# Side-chain replacements in a minibinder against SixA

The target is the phosphohistidine phosphatase SixA from Spongiibacteraceae.

Target sequence: MKVVVIRHGEAETNAVSDQARNLTDYGRAQAGLAGECLRRWSIEFDQVWVSPYLRTIQTADAVLQAFQGISIHREETSLLTPDAPAEKVVDRIAEIPDCNLLIVSHQPLVSGLVGIFEYADPRRGPPMSPASMVLLTAETILAGCCRLEWTKHAPYEHQS

Starting binder: LKGKNYSKAELKHIERRKKQLNMQLERNIRWAEDAYWEGKLKVLENLYIKLNKFHDFVEGKGWWSDEELEEIQEKIDGVRELVEELRALQ

Folding the sequences together gives this model.
């Protein structure tokens, strides 16, 4: 099984509320490129879980443009908001059979989730910049049972 | 560690990793117990399936003795009993 964790792209600082902050033009480009890379690397998803914040929705929308015509179950969840406890994400994963999963959320939660998946320790996750993404693999998606395959930062390898 | 000579550095790595995985097993057992007390049968059943895959994963590493693997199996059997009890209550 594969899990990809993405921090939302670069976001504007000015908005009527934090929840309403848009991606910048560069942030949208970052997310679009992430989707293109994932598609090129033949990484596919059964489900996408995304925070309900505008910048994470816009990131997921841009990533998923590379997956048009593919059936993917998309879920918006407050489990992925900036202040959400990482342990609740693990509980939610236990409620479903293992699947290939894309998670779109915020720092520090995204780093904490990677730390939990790999080490069962939210403090051991890698640093994640805007649009950074992590690939994890596992036979079963349980805390500490996932292998971190790579961490990639925008513009990803050779994308300048 | 059976049947192989490991360097001192390799032994330190294996022991650190075994400790991490053993701690994770304990956390997964506690999450299964929480699901039981909350009456979440589907969640508990999925955790039990995942715990059996965890046992296969650690067995495949070859770092645990037969006695250690048996202790892990006993903990997973405890979760099976919770599944059976909760099914009977539904």
């Amino acid at each position: 099984m594969k899990v990809v964790v993405i921090r939302h792209g670069e976001a504007e600082t000015n908005a009527v509320s934090d929840q309403a902050r848009n991606l910048t033009d560069y942030g949208r480009a970052q997310a679009g490129l992430a989707g293109e890379c994932l598609r090129r690397w033949s990484i596919e998803f059964d489900q996408v879980w995304v925070s309900p914040y505008l910048r994470t929705i816009q990131t997921a929308d841009a990533v998923l443009q590379a997956f048009q015509g593919i059936s993917i179950h998309r879920e918006e969840t407050s489990l992925l908001t900036p202040d959400a406890p990482a342990e609740k994400v693990v509980d939610r994963i236990a409620e479903i059979p293992d699947c290939n999963l894309l998670i779109v959320s915020h720092q520090p939660l995204v780093s904490g989730l990677v730390g939990i998946f790999e080490y069962a320790d939210p403090r051991r996750g890698p640093p994640m910049s805007p649009a950074s993404m992590v690939l994890l693999t596992a036979e079963t998606i349980l805390a500490g049972c996932c292998r971190l395959e790579w961490t990639k930062h925008a513009p990803y390898e050779h994308q300048s | 560690l059976k049947g192989k000579n490991y360097s001192k550095a390799e032994l330190k790595h294996i022991e650190r990793r075994k400790k991490q995985l053993n701690m994770q097993l304990e956390r997964n057992i506690r999450w299964a117990e929480d699901a039981y007390w909350e009456g979440k049968l589907k969640v508990l059943e999925n955790l039990y399936i995942k715990l059996n895959k965890f046992h296969d994963f650690v067995e495949g590493k070859g770092w645990w003795s037969d006695e250690e693997l048996e202790e892990i199996q006993e903990k997973i059997d405890g979760v099976r009993e919770l599944v059976e009890e909760l099914r009977a209550l539904q």

All structures and binding outcomes here are computed predictions, with no experiment behind them.

## Step 1: Q24->T

Where Q24->T is made, the binder's predicted affinity climbs sharply. On helix 1, Q24 rests against the target's loop residues A143 and G144, whereas threonine hydrogen-bonds to the A143 backbone. A short polar side chain plausibly suits this close approach better than a long, flexible one.

Other contacts appear too: binder R16 forms a salt bridge with target D121, and binder Q20 and K50 bond to the backbones of target Y119 and I93, respectively. This variant becomes the running best.

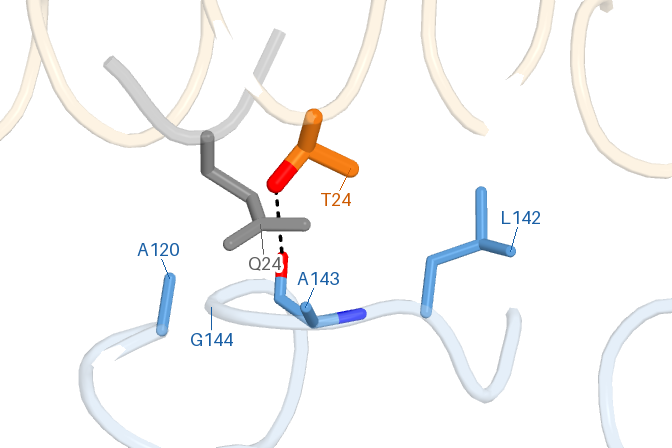
Q24->T, with the old side chain in gray, the new one in orange, and target A120, L142, A143 and G144 in blue. Only one of the repeated predictions is pictured each time, with dashes for its possible hydrogen bonds; the description keeps to bonds found in a majority of the models.

## Step 2: H13->E + Q20->G

With the running best as the baseline, H13->E + Q20->G raises predicted affinity. On helix 1, H13 has no steady partner, while glutamate pairs with the positive charge of target R124. Glycine gives up the bond from binder Q20 to the target's Y119 backbone and only grazes target A120. Binder R16 also loses its salt bridge to target D121, and binder R17 its bond to the target's G144 backbone.

The new charge pair may outweigh these losses, or glycine may relieve crowding, but the two effects cannot be separated. Both replacements are carried forward.

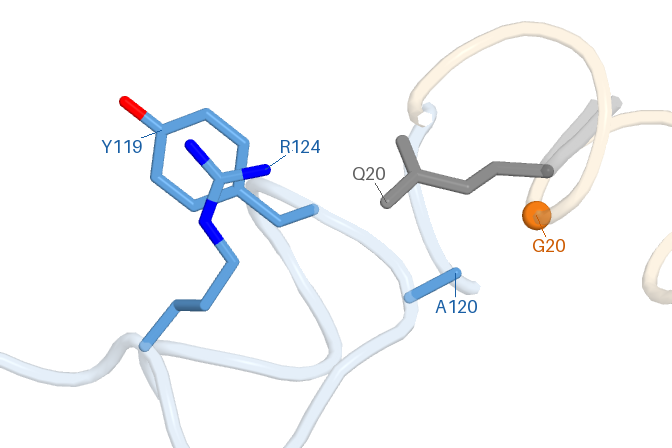
Q20->G beside target Y119, A120 and R124.

## Step 3: R16->E + R17->E

R16->E + R17->E likely makes a poorer binder than the running best. Binder R16 lies against target R124 despite their like charges, so glutamate might seem a natural fit, yet it finds no stable contact. Binder position 17 stays against target Y119, and binder F57 picks up target G144.

The contacts do not clearly explain the loss. One possibility is that two added negative charges are unwelcome near acidic target residues such as E118. Neither replacement is kept.

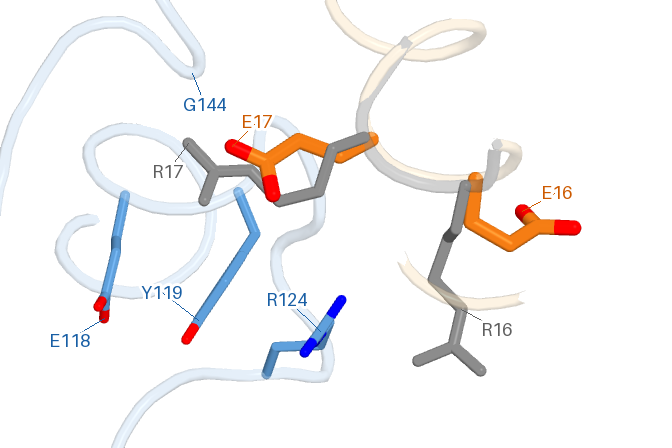
R16->E + R17->E with target E118, Y119, R124 and G144.

## Step 4: K50->L

Swapping in K50->L is predicted to leave a far weaker binder. From helix 2, K50 hydrogen-bonds to the backbones of target I93 and I96, forms a salt bridge with target D98, and lies along target L142. Leucine offers hydrocarbon but lacks the charged amino group needed for those polar contacts. The variant cannot be placed reliably on the target, so its own contacts are unknown. Lysine stays.

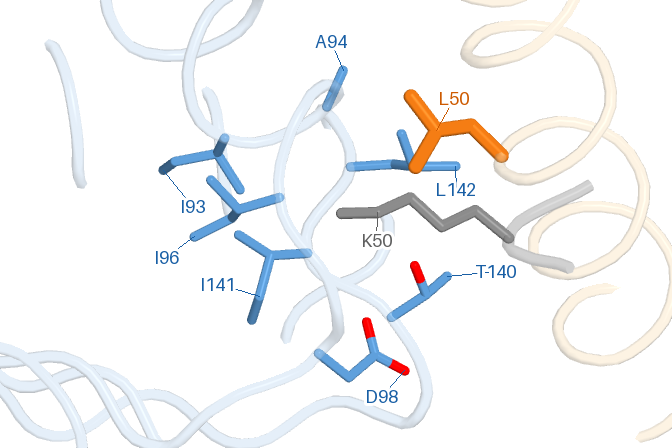
K50->L at the site formed by target I93, I96, D98 and L142.

## Step 5: F57->I

Once F57->I is in the sequence, modelled affinity is essentially unchanged. F57, on helix 2, touches target C145; isoleucine keeps that contact and adds target E139, while binder R17 gains a bond to the target's E118 backbone. The aromatic ring appears dispensable, but with no clear gain the running best retains F57.

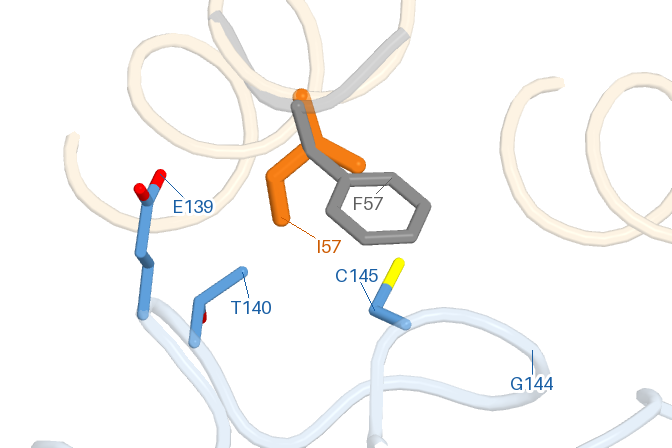
F57->I near target E139, T140, G144 and C145.

## Step 6: R16->K

The R16->K variant is expected to bind about as well as the running best. Lysine keeps the positive charge but only brushes target R124, which the arginine lies against. That pairing of like charges seems to contribute little on balance, and the replacement is not adopted.

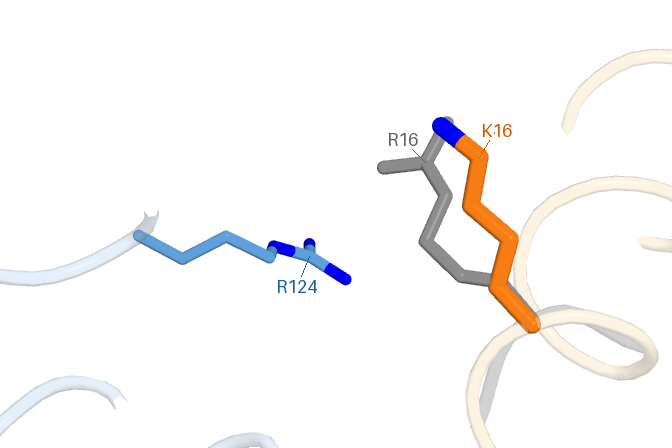
R16->K opposite target R124.

## Step 7: K50->I

Where K50->I is made, predicted affinity falls steeply. Isoleucine sits against target A94 and L142, but the bonds to the target's I93 and I96 backbones and the salt bridge to its D98 are gone. Binder N46 trades contact with target P97 for a bond to the target's A94 backbone, and binder T24 reaches target L142.

Together with the leucine result, this suggests that hydrophobic contact cannot stand in for lysine's polar network. K50 is retained.

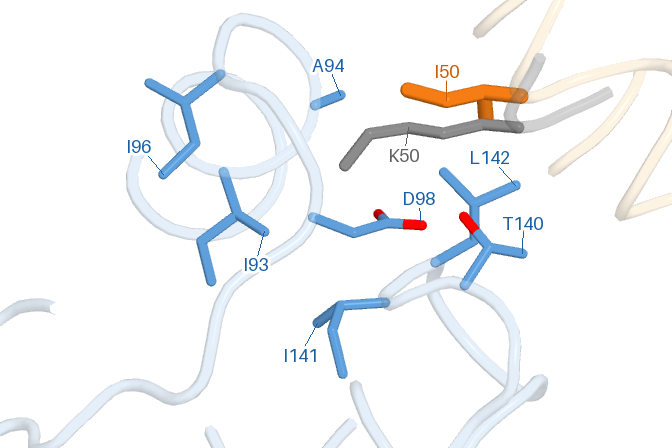
K50->I among target I93, A94, I96, D98 and L142.

## Step 8: K53->H

Relative to the running best, K53->H keeps computed affinity at baseline. K53, a turn along helix 2 from K50, also forms a salt bridge with target D98 and leans on target T140. Histidine keeps only the T140 contact. The second bridge is probably expendable while binder K50 holds the same carboxylate. The running best is unchanged.

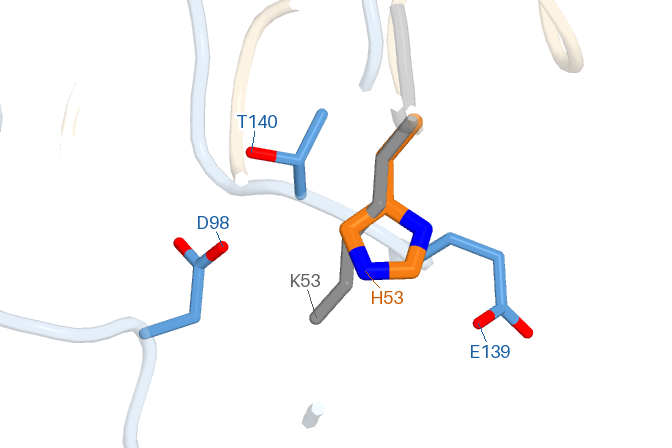
K53->H with target D98, E139 and T140.

## Step 9: F57->V

With F57->V, the binder is predicted to be on par with the running best. Like isoleucine, valine preserves the contact with target C145 and adds target E139. Binder R17 again bonds to the target's E118 backbone, while binder D56 comes near the like charge of target E139. Even a small hydrophobic side chain seems sufficient here, though the replacement is not carried forward.

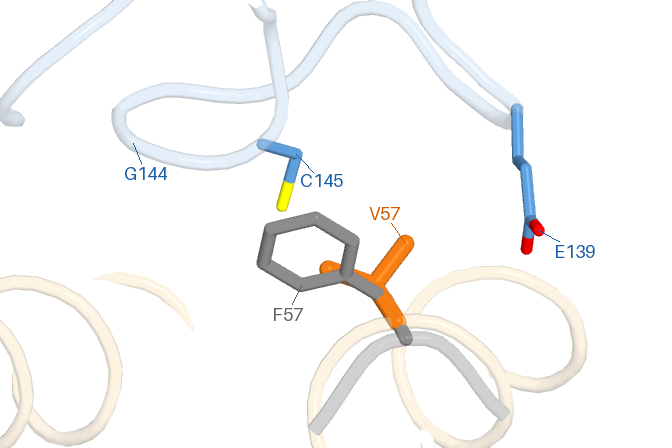
F57->V next to target E139, G144 and C145.

## Step 10: R16->A

Swapping in R16->A is expected to leave an equally good binder. Alanine loses the contact with target R124 and makes no steady new one, while binder W31 shifts from target E95 toward V90 and A94.

Since the arginine can go at no evident cost, the loss in step 3 more likely reflects the added negative charge or the change at binder position 17. The running best keeps R16.

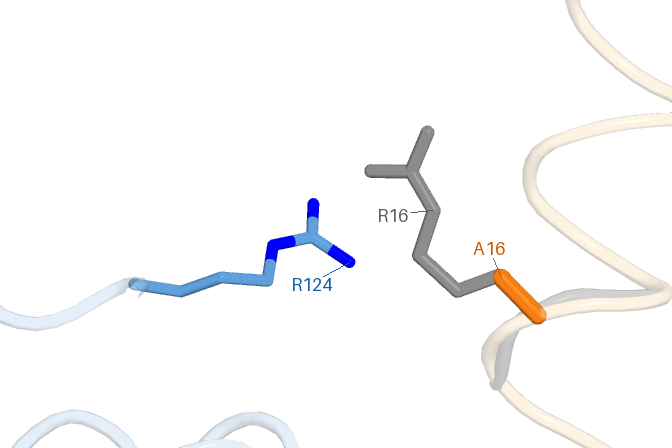
R16->A shown with target R124.

## Step 11: L21->Q

Once L21->Q is in the sequence, predicted affinity is much lower. L21, on helix 1, covers target G144, where the lack of a side chain lets leucine approach the loop backbone closely. The glutamine variant has no dependable bound model. My inference is that a polar amide is costly to bury in this snug spot. Leucine remains.

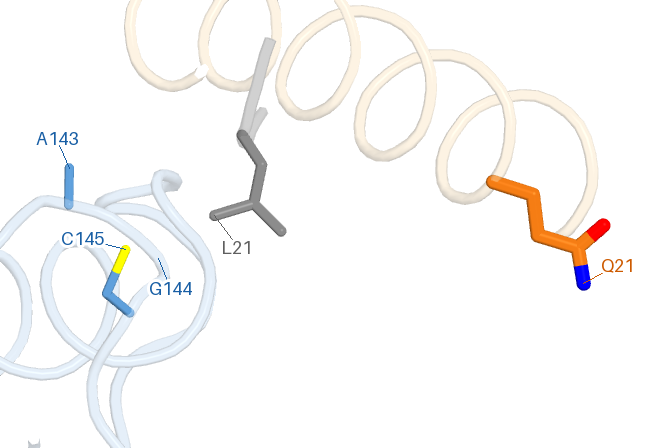
L21->Q, with the variant laid onto the earlier design's pose, beside target A143, G144 and C145.

## Step 12: W31->L

The W31->L variant is predicted to be a better binder than the running best. From helix 1, tryptophan spans D91 and E95 on a target helix, whereas leucine touches only D91. The contacts alone do not explain the gain, although a smaller side chain may settle more easily against that helix than the bulky indole. This variant becomes the running best.

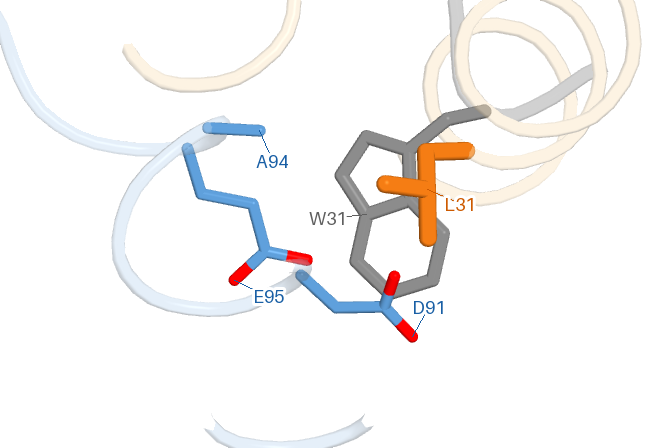
W31->L facing target D91, A94 and E95.

## Step 13: K53->L

Where K53->L is made, modelled affinity is preserved. Leucine maintains the contact with target T140 and gives up the salt bridge to target D98, just as histidine does. The same replacement is very costly at binder position 50, so two lysines sharing a partner can matter quite differently. It is not taken forward.

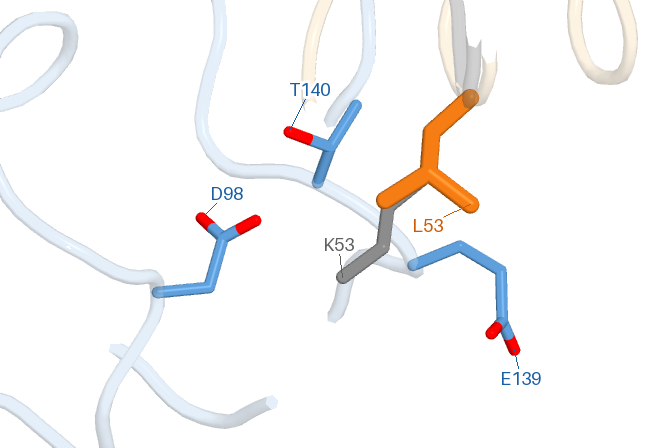
K53->L alongside target D98, E139 and T140.

## Step 14: N28->M

Against the running best, N28->M leaves predicted affinity about level. N28, on helix 1, skims target A94 and L142, and methionine makes fuller contact with L142. Binder R17 gains a bond to the target's E118 backbone and binder N46 rests on target E95, but binder R27 approaches the like charge of target K88. These changes may offset one another, and N28 stays.

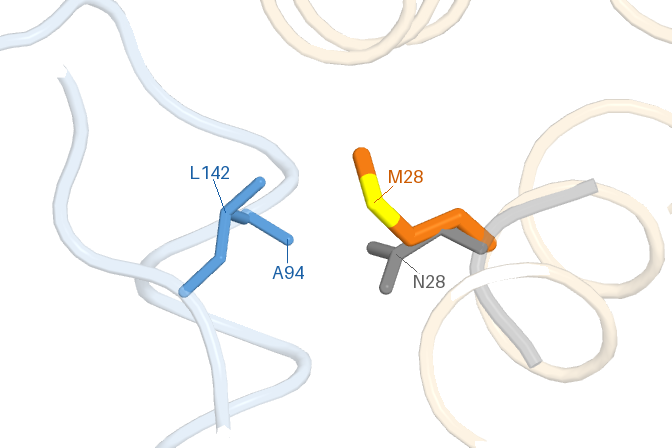
N28->M near target A94 and L142.

## Step 15: R17->N + R27->H

R17->N + R27->H gives a binder expected to match the running best. At binder position 17, contact with target Y119 gives way to a hydrogen bond with target R124. Further along helix 1, R27 touches target E87 and forms a salt bridge with target D91; histidine instead rests on D91 and hydrogen-bonds to it. Hydrogen bonds may substitute adequately at both sites, though a gain at one could mask a loss at the other. Neither replacement is adopted.

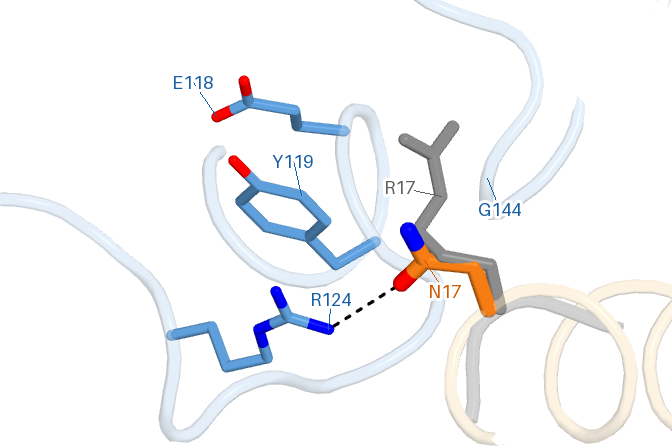
R17->N with target E118, Y119, R124 and G144.

## The best design and what the target wants

The best design is that of step 12, carrying H13->E + Q20->G + Q24->T + W31->L. Its interface is confidently modelled, and it is predicted to bind far better than the start.

Final binder: LKGKNYSKAELKEIERRKKGLNMTLERNIRLAEDAYWEGKLKVLENLYIKLNKFHDFVEGKGWWSDEELEEIQEKIDGVRELVEELRALQ

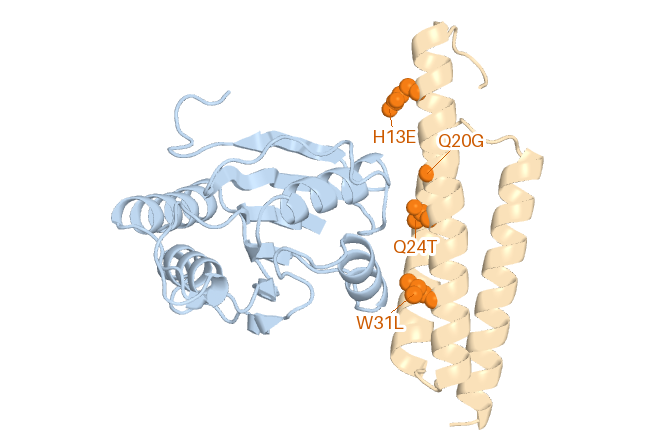
The whole final complex, with the target in pale blue, the binder in pale orange, and side chains that differ from the start as orange spheres.

The predictions favor three binder residues above all: lysine at 50 to engage the target's D98 and its I93 and I96 backbones, leucine at 21 to cover target G144, and threonine at 24 to bond to the target's A143 backbone. They also prefer leucine to tryptophan at binder position 31, and favor glutamate at 13, facing target R124, in combination with glycine at 20.

Other binder positions look more forgiving: 16 accepts lysine or alanine, 28 methionine, 53 histidine or leucine, and 57 smaller hydrophobic side chains, while 17 and 27 accept asparagine and histidine together. The predictions argue against an aliphatic side chain at 50, a polar one such as glutamine at 21, and paired glutamates at 16 and 17.